Designing a minibinder for a Microbispora rosea sigma factor

How can a small helical protein cover exposed hydrophobic side chains while also satisfying the charged and polar groups beside them? That is the problem posed by this site on an ECF-subfamily RNA polymerase sigma-70 factor from Microbispora rosea.

Target sequence: MIWRRADWAAATRPSRDELDLLERYVTASRNADLTALAALLREDVLQAMPPAALVYDGRAAVLDMWRPVLEGEERWGEWHCVPLAVNRQPAVANYVRRPGETSYTAVNIDVLCAEDGLITEITTFGPELLPLFGLPLSVDPAIPGRAVTGS

Starting binder, 86 residues: MEKLQERVEKLAAKRYRKMKKEFPEIDDIKNLKMLRNIVRMVGYIVAQELLKENIYDEDELYDMVDEVEEELFEELKKEKKKKKKK

Predicted complex (target, then binder):
Amino acid sequence: MIWRRADWAAATRPSRDELDLLERYVTASRNADLTALAALLREDVLQAMPPAALVYDGRAAVLDMWRPVLEGEERWGEWHCVPLAVNRQPAVANYVRRPGETSYTAVNIDVLCAEDGLITEITTFGPELLPLFGLPLSVDPAIPGRAVTGS
Amino acid sequence: MEKLQERVEKLAAKRYRKMKKEFPEIDDIKNLKMLRNIVRMVGYIVAQELLKENIYDEDELYDMVDEVEEELFEELKKEKKKKKKK
């Protein structure tokens, strides 16, 4: 059985550059910093949200989708983002605390593919997958030392 | 290495069929990158469910899932090729 695995293995193994990229993605996401997020995306990045047949094709489309969630009057709230590995790929579990709430509620998990220091693909799953990776559906910031870890 | 490949193949096929029933629009997807992401989601679910059994080596399981994902993706490409008329 011969598979074309060389490109997969290289893309899914966390290199130093991929870990640096993940940290920048997490920091930008926590800060809801759309400019910093934009700088991490390749022009032809694709974000898919399986199993929905919805795809955001290209950096502009991705950023247009992110903007109302992260900025302005319709922004969802404060973000808590937890880096982890999903099947040997860099990933981020995203949680949001809406105004008036005390806990962060799971929103989704982003699995990242990158090439040459830029994100080329984001695969986003709903929060129902977080327990498969040992992550809770809610995080209480009032309990120190109970940080969610993904490993 | 008894039957890991058969288990992964059966679970992947089962999960894909269930996903198609819930989201019939998957059959209309033309973008190959999007099809690969559907297959990848199936793979993530299968890998994590089998990992919870705690009887497989993690790298061996992920390698097998990668192989089955590629096989499934190639099958879906063939289906799109049959539907693609110029």

Every structure and binding outcome here comes from computed models of the complex, and none is measured.

At the start, the binder's helix 3 lies across the target's strands, reaching the target's P50 and P51 loop and its helical L132 and F133. Acidic residues on binder helix 4 face target R88. Each candidate makes one or two swaps in the reference, the best design so far. Residues belong to the binder unless identified as the target's.

1. Would the binder bind better or worse after F23I/V68Y? Result: Worse, the prediction suggests. In the reference, loop residue F23 rests against target P51, while V68 on helix 4 has no stable target contact. The candidate cannot be placed reliably on the target, so contacts cannot show which swap is responsible. Neither is kept.

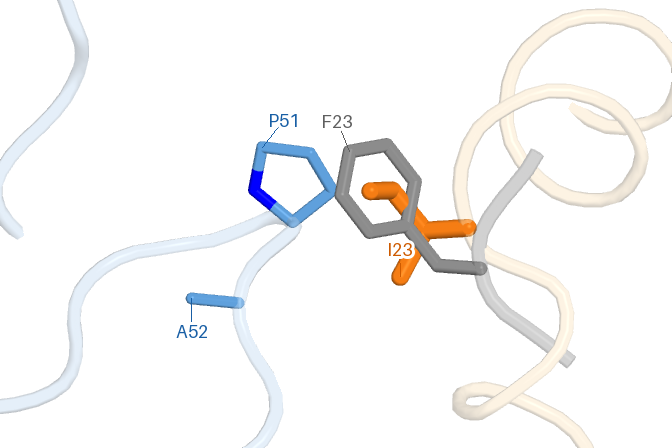
F23I near target P51 and A52, with the old side chain gray, the new one orange and target residues blue. Each close-up shows one of several predicted models, with close polar atoms joined by dashes; the text goes by what most predictions agree on, which may be fewer bonds.

2. Would you expect D63E to help this binder engage the target? Result: No, predicted engagement seems about the same. D63 on helix 4 forms a salt bridge with target R88, which the longer glutamate gives up. The binder shifts, also losing the D66 bridge to target R88 and the N37 hydrogen bond to target T123. New contacts may compensate: R40 hydrogen-bonds to target T123, K52 to the backbone of target L132, and I45 meets target L129. The reference stays.

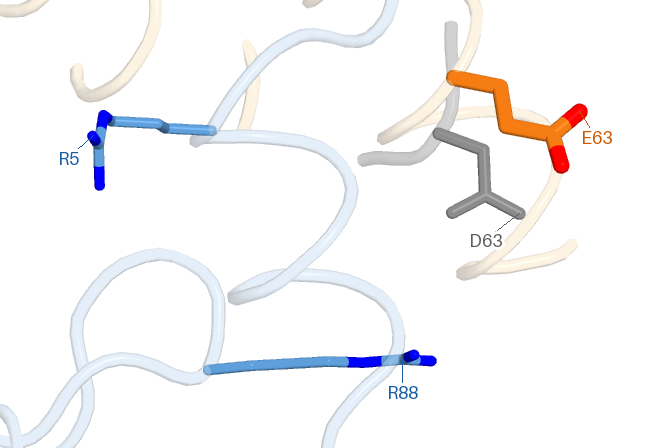
D63E with target R5 and R88.

3. Judge the E9Q/K14E candidate: does binding to the target drop? Result: No, it is predicted to hold steady. Both positions lie on helix 1 and make no lasting target contact before or after, which probably explains why removing one charge and reversing another matters so little. The swaps are not carried forward.

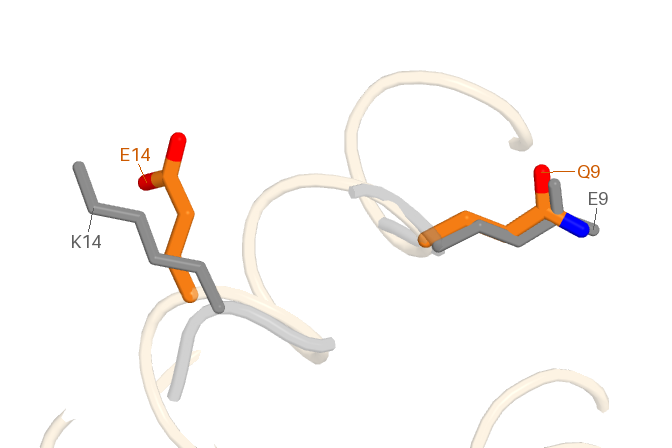
E9Q/K14E, with no target residue close enough to draw.

4. Is it true that N31L/V68I would leave binding unaffected? Result: No, predicted binding falls sharply. Loop residue N31 only grazes target L46 and D57, and V68 has no regular partner on the target. The candidate yields no trustworthy binding arrangement. A change in loop shape or helix packing is possible, but these sparse contacts do not explain the loss. Both swaps are dropped.

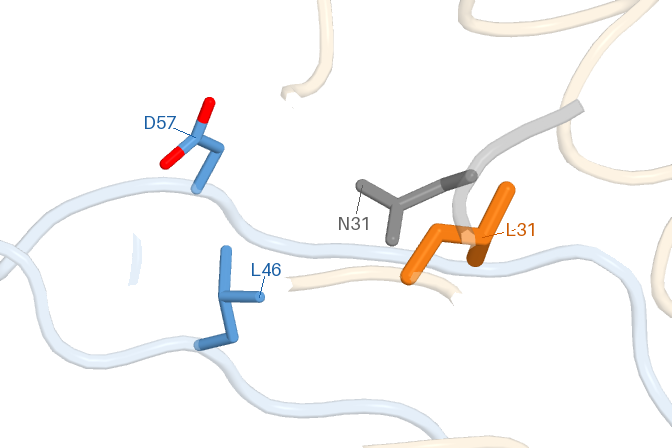
N31L with target L46 and D57.

5. How is the thermodynamic favourability of binding affected by R40H/E69L? Result: It is computed to go far down. R40 on helix 3 forms a salt bridge with target E121, whereas E69 on helix 4 has no steady contact. Histidine is shorter and mostly uncharged, so it may fail to replace that bridge. The candidate's placement is uncertain, however, and E69L could also contribute. The reference stands.

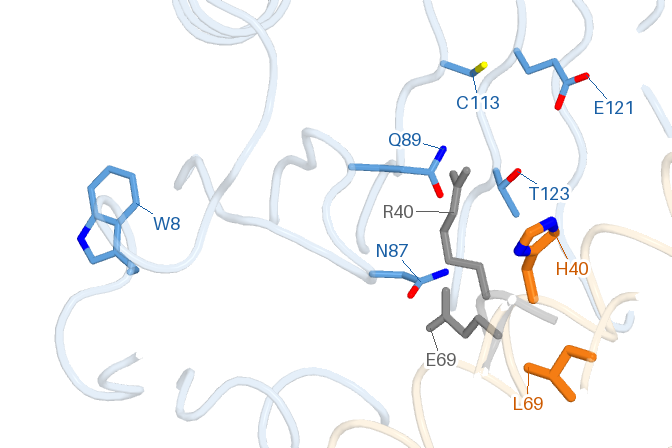
R40H/E69L with target residues including Q89, E121 and T123.

6. Would the binder bind better or worse after F23N/Y62F? Result: Far better, by prediction. N23 touches target P51 as F23 does, and F62 on helix 4 keeps the ring against target N87 and R88 without tyrosine's hydroxyl. Elsewhere, I45 gains contact with target L129 and D66 hydrogen-bonds to target N87. The benefit may come from subtly better seating, though neither swap can be credited alone. This candidate becomes the reference.

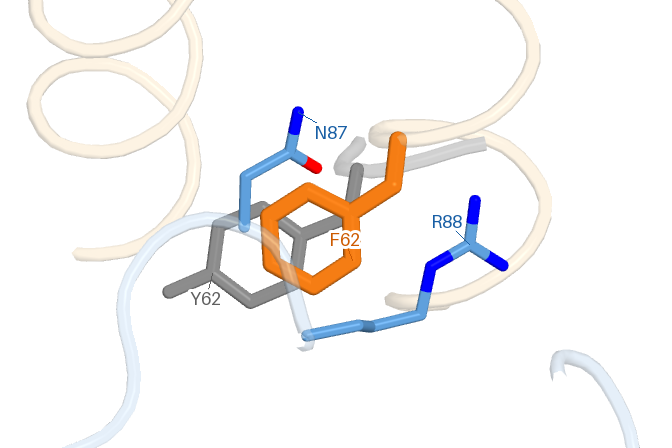
Y62F with target N87 and R88.

7. Would you expect I45R/D63N to help this binder engage the target? Result: No, it is expected to hinder engagement severely. I45 on helix 3 nestles against target L129 and L132, and D63 pairs with target R88. No dependable pose emerges after the swaps. Placing a charge among leucines and neutralising an acid beside arginine are both plausible costs, although candidate 2 suggests the D63 bridge can be spared. Neither swap is kept.

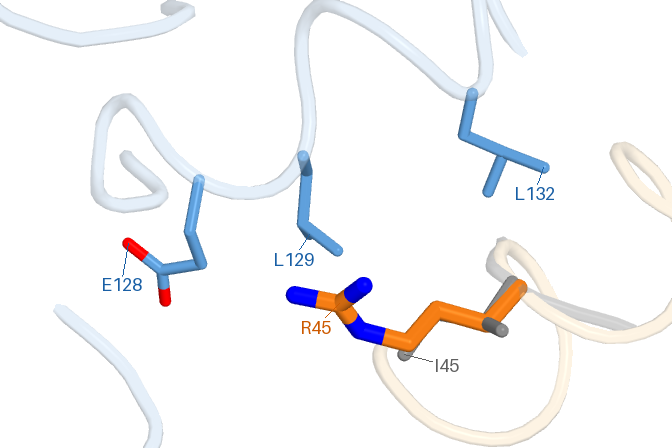
I45R laid onto the earlier design's pose, with target E128, L129 and L132.

8. Judge the R7K candidate: does binding to the target drop? Result: No, modelled binding stays about level. This helix 1 swap preserves the positive charge, and neither side chain holds a contact with the target, so the interface presumably has little to respond to. The reference keeps R7.

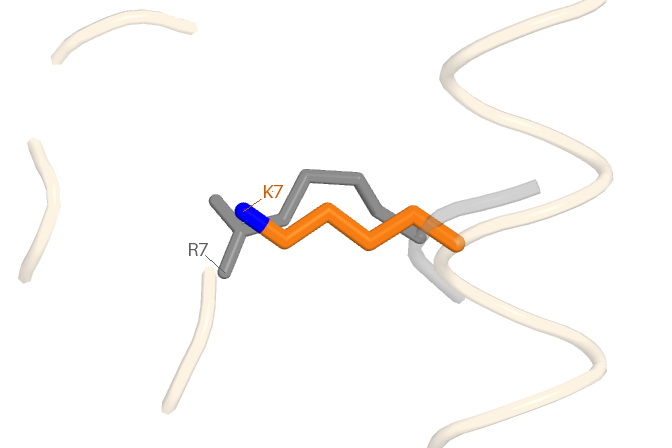
R7K, with no target residue near enough to show.

9. Is it true that I38F/R40K would leave binding unaffected? Result: No, binding is predicted to drop. On helix 3, I38 lies against target P50 and P51, and F38 keeps both while adding target A52. K40 preserves the salt bridge to target E121. The contacts offer no clear explanation, but they show that touching more of the target need not improve a design. The pair is set aside.

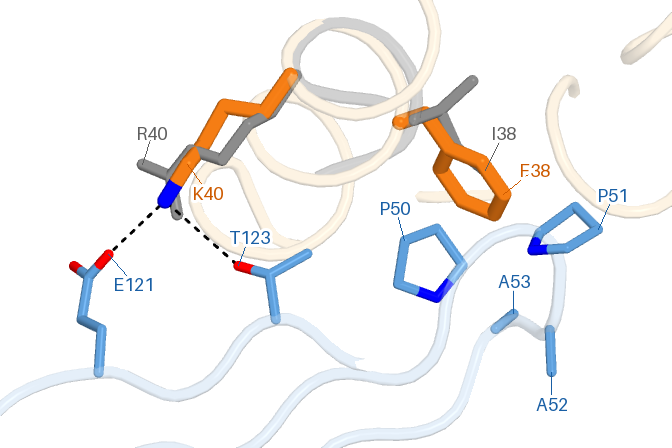
I38F/R40K with target residues including P50, P51, A52 and E121.

10. How is the thermodynamic favourability of binding affected by N37M? Result: It goes down in the model. N37 on helix 3 touches target A48, and methionine extends that reach to target L46, Q47 and T123. Meanwhile I38 loses target P51 and I45 loses target L132. The long, flexible side chain may win its contacts at the expense of packing along the helix. The reference is unchanged.

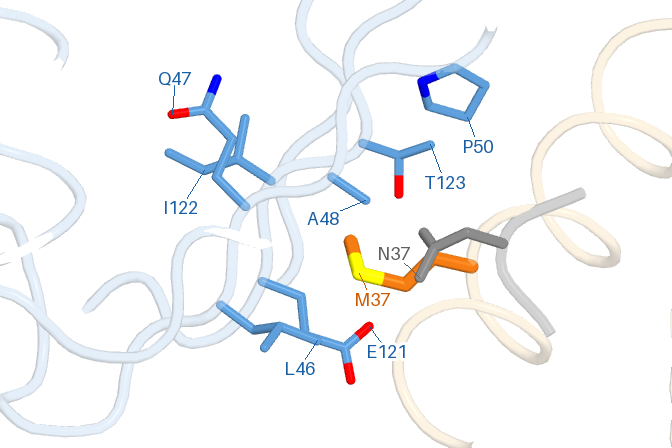
N37M with target residues including L46, Q47, A48 and T123.

11. Would the binder bind better or worse after Q48N/F62P? Result: Much worse, according to the prediction. Q48 on helix 3 lies against target L132 and F133, and F62 against target N87 and R88. The candidate has no convincing bound position. Asparagine shortens the reach at 48, while proline removes a ring and may distort helix 4. Either could be responsible, and both are discarded.

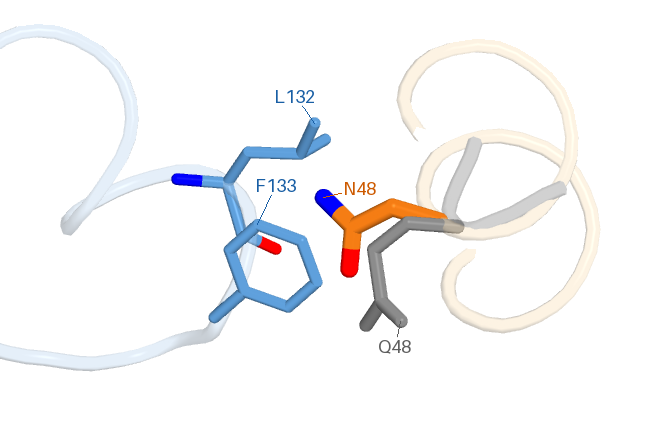
Q48N laid onto the earlier design's pose, with target L132 and F133.

12. Would you expect Y44Q/K52L to help this binder engage the target? Result: No, modelled engagement suffers greatly. Y44 on helix 3 covers target V86, N87, Q89, V111, T123 and F125, and hydrogen-bonds to that glutamine. Further along, K52 touches target L132 and hydrogen-bonds to its backbone. The new contacts cannot be read with confidence, but glutamine lacks the broad ring and leucine has no side-chain donor, so both losses may matter. The reference stays.

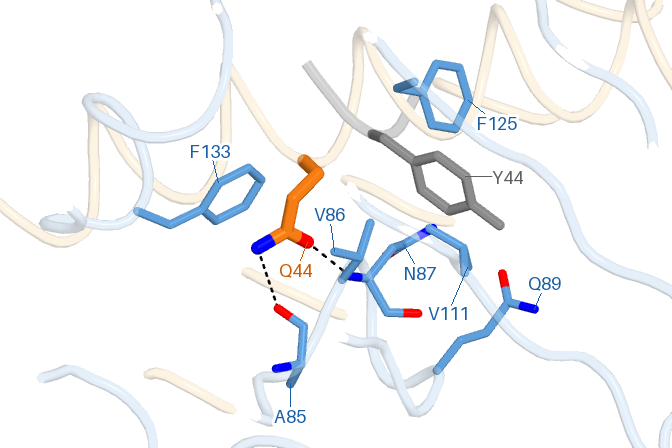
Y44Q with target residues including V86, N87, Q89, V111 and F125.

13. Judge the N37H candidate: does binding to the target drop? Result: No, predicted binding climbs. Histidine retains asparagine's contact with target A48, adds target P50 and T123, and hydrogen-bonds to that threonine. Nearby M34 gains target A48 and P50. Set beside N37M, this suggests that extra bulk at 37 helps when it is compact and can hydrogen-bond. N37H joins the reference.

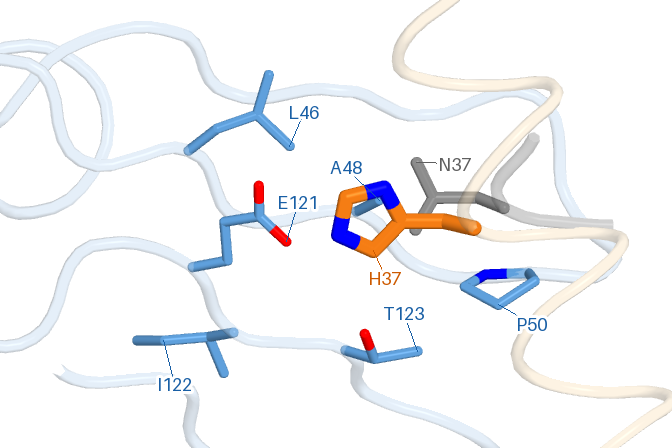
N37H with target residues including A48, P50, E121 and T123.

14. Is it true that E49F would leave binding unaffected? Result: No, binding is expected to fall steeply. E49 on helix 3 rests against target L132. Although a leucine might seem to invite a hydrophobic partner, F49 finds no stable contact. The binder shifts, and M19 on helix 1 loses target P51. The rigid ring may not fit where the flexible glutamate does. E49 is retained.

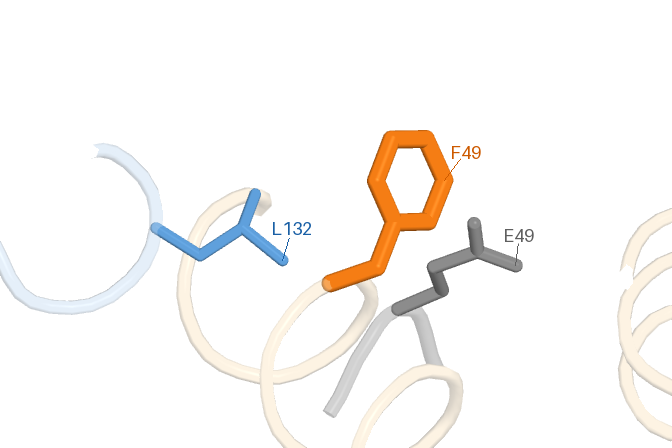
E49F with target L132.

15. How is the thermodynamic favourability of binding affected by I29V/M41Q? Result: It is predicted to go down a long way. Loop residue I29 touches target A53, which the shorter valine no longer holds. M41 on helix 3 spans target P50, P51, F125 and L129, but glutamine keeps only target P50 and F125. I38 also loses both prolines. A polar amide probably suits this hydrophobic patch poorly, though its effect cannot be separated from I29V. Neither swap is kept.

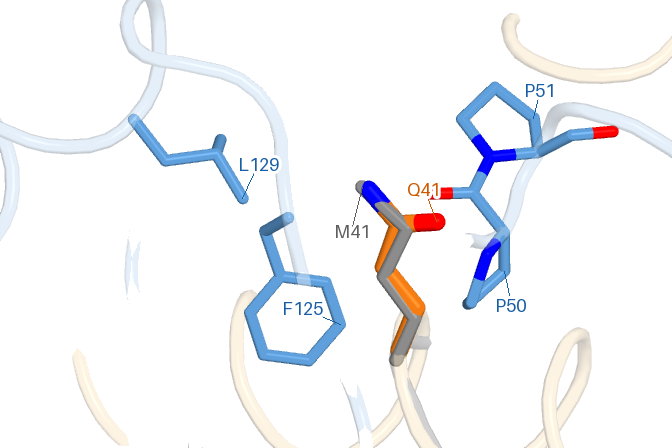
M41Q with target P50, P51, F125 and L129.

16. Would the binder bind better or worse after K33R/M41Y? Result: Better, as modelled. K33 on helix 3 touches target L46. Arginine keeps that contact, forms a salt bridge with target E121 and hydrogen-bonds to the backbone of target D44 and T120. Y41 covers the same patch as methionine. H37 gains target L46 and a hydrogen bond to target E121, while R40 loses its bridge, M34 loses target P50 and I38 loses target P51. The richer polar network may outweigh those losses, but neither swap is tested alone. Both are carried forward.

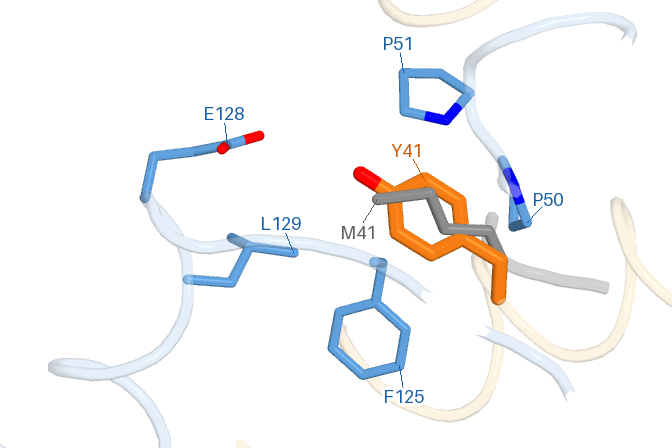
M41Y with target P50, P51, F125, E128 and L129.

The best design is candidate 16, which carries F23N/K33R/N37H/M41Y/Y62F. It is predicted to bind far better than the start, and its interface is modelled with confidence.

Final sequence: MEKLQERVEKLAAKRYRKMKKENPEIDDIKNLRMLRHIVRYVGYIVAQELLKENIYDEDELFDMVDEVEEELFEELKKEKKKKKKK

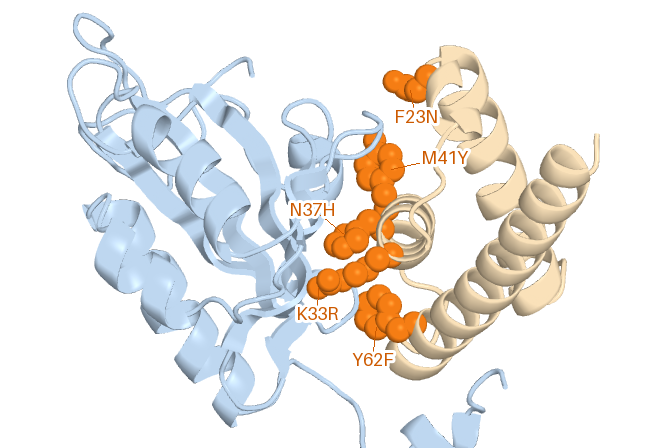
The whole final complex, with the target pale blue, the binder pale orange and side chains that differ from the start as orange spheres.

For this target, the predictions favour an interface carried by helix 3, with a hydrophobic centre. I38 and a large, mostly nonpolar residue at 41, methionine or tyrosine, meet the target's proline loop. Y44 supplies a broad ring over the strands and a hydrogen bond to target Q89, and I45 covers target L129. Beside this centre, the favoured side chains both pack and hydrogen-bond: histidine at 37 against target E121 and T123, arginine at 33 (tested only with Y41) against target E121 and nearby backbone, and Q48 against target L132, which E49 and K52 also touch.

Outside helix 3, the predictions favour N23 and F62 as a pair, with D59, D63 and D66 around target R88, although some of those salt bridges appear exchangeable for other contacts. Swaps at the noncontacting helix 1 positions offer little. The models argue directly against methionine at 37 and phenylalanine at 49. Less certainly, because these swaps come in pairs, they discourage glutamine at 41 or 44, arginine at 45, histidine at 40 and proline within helix 4.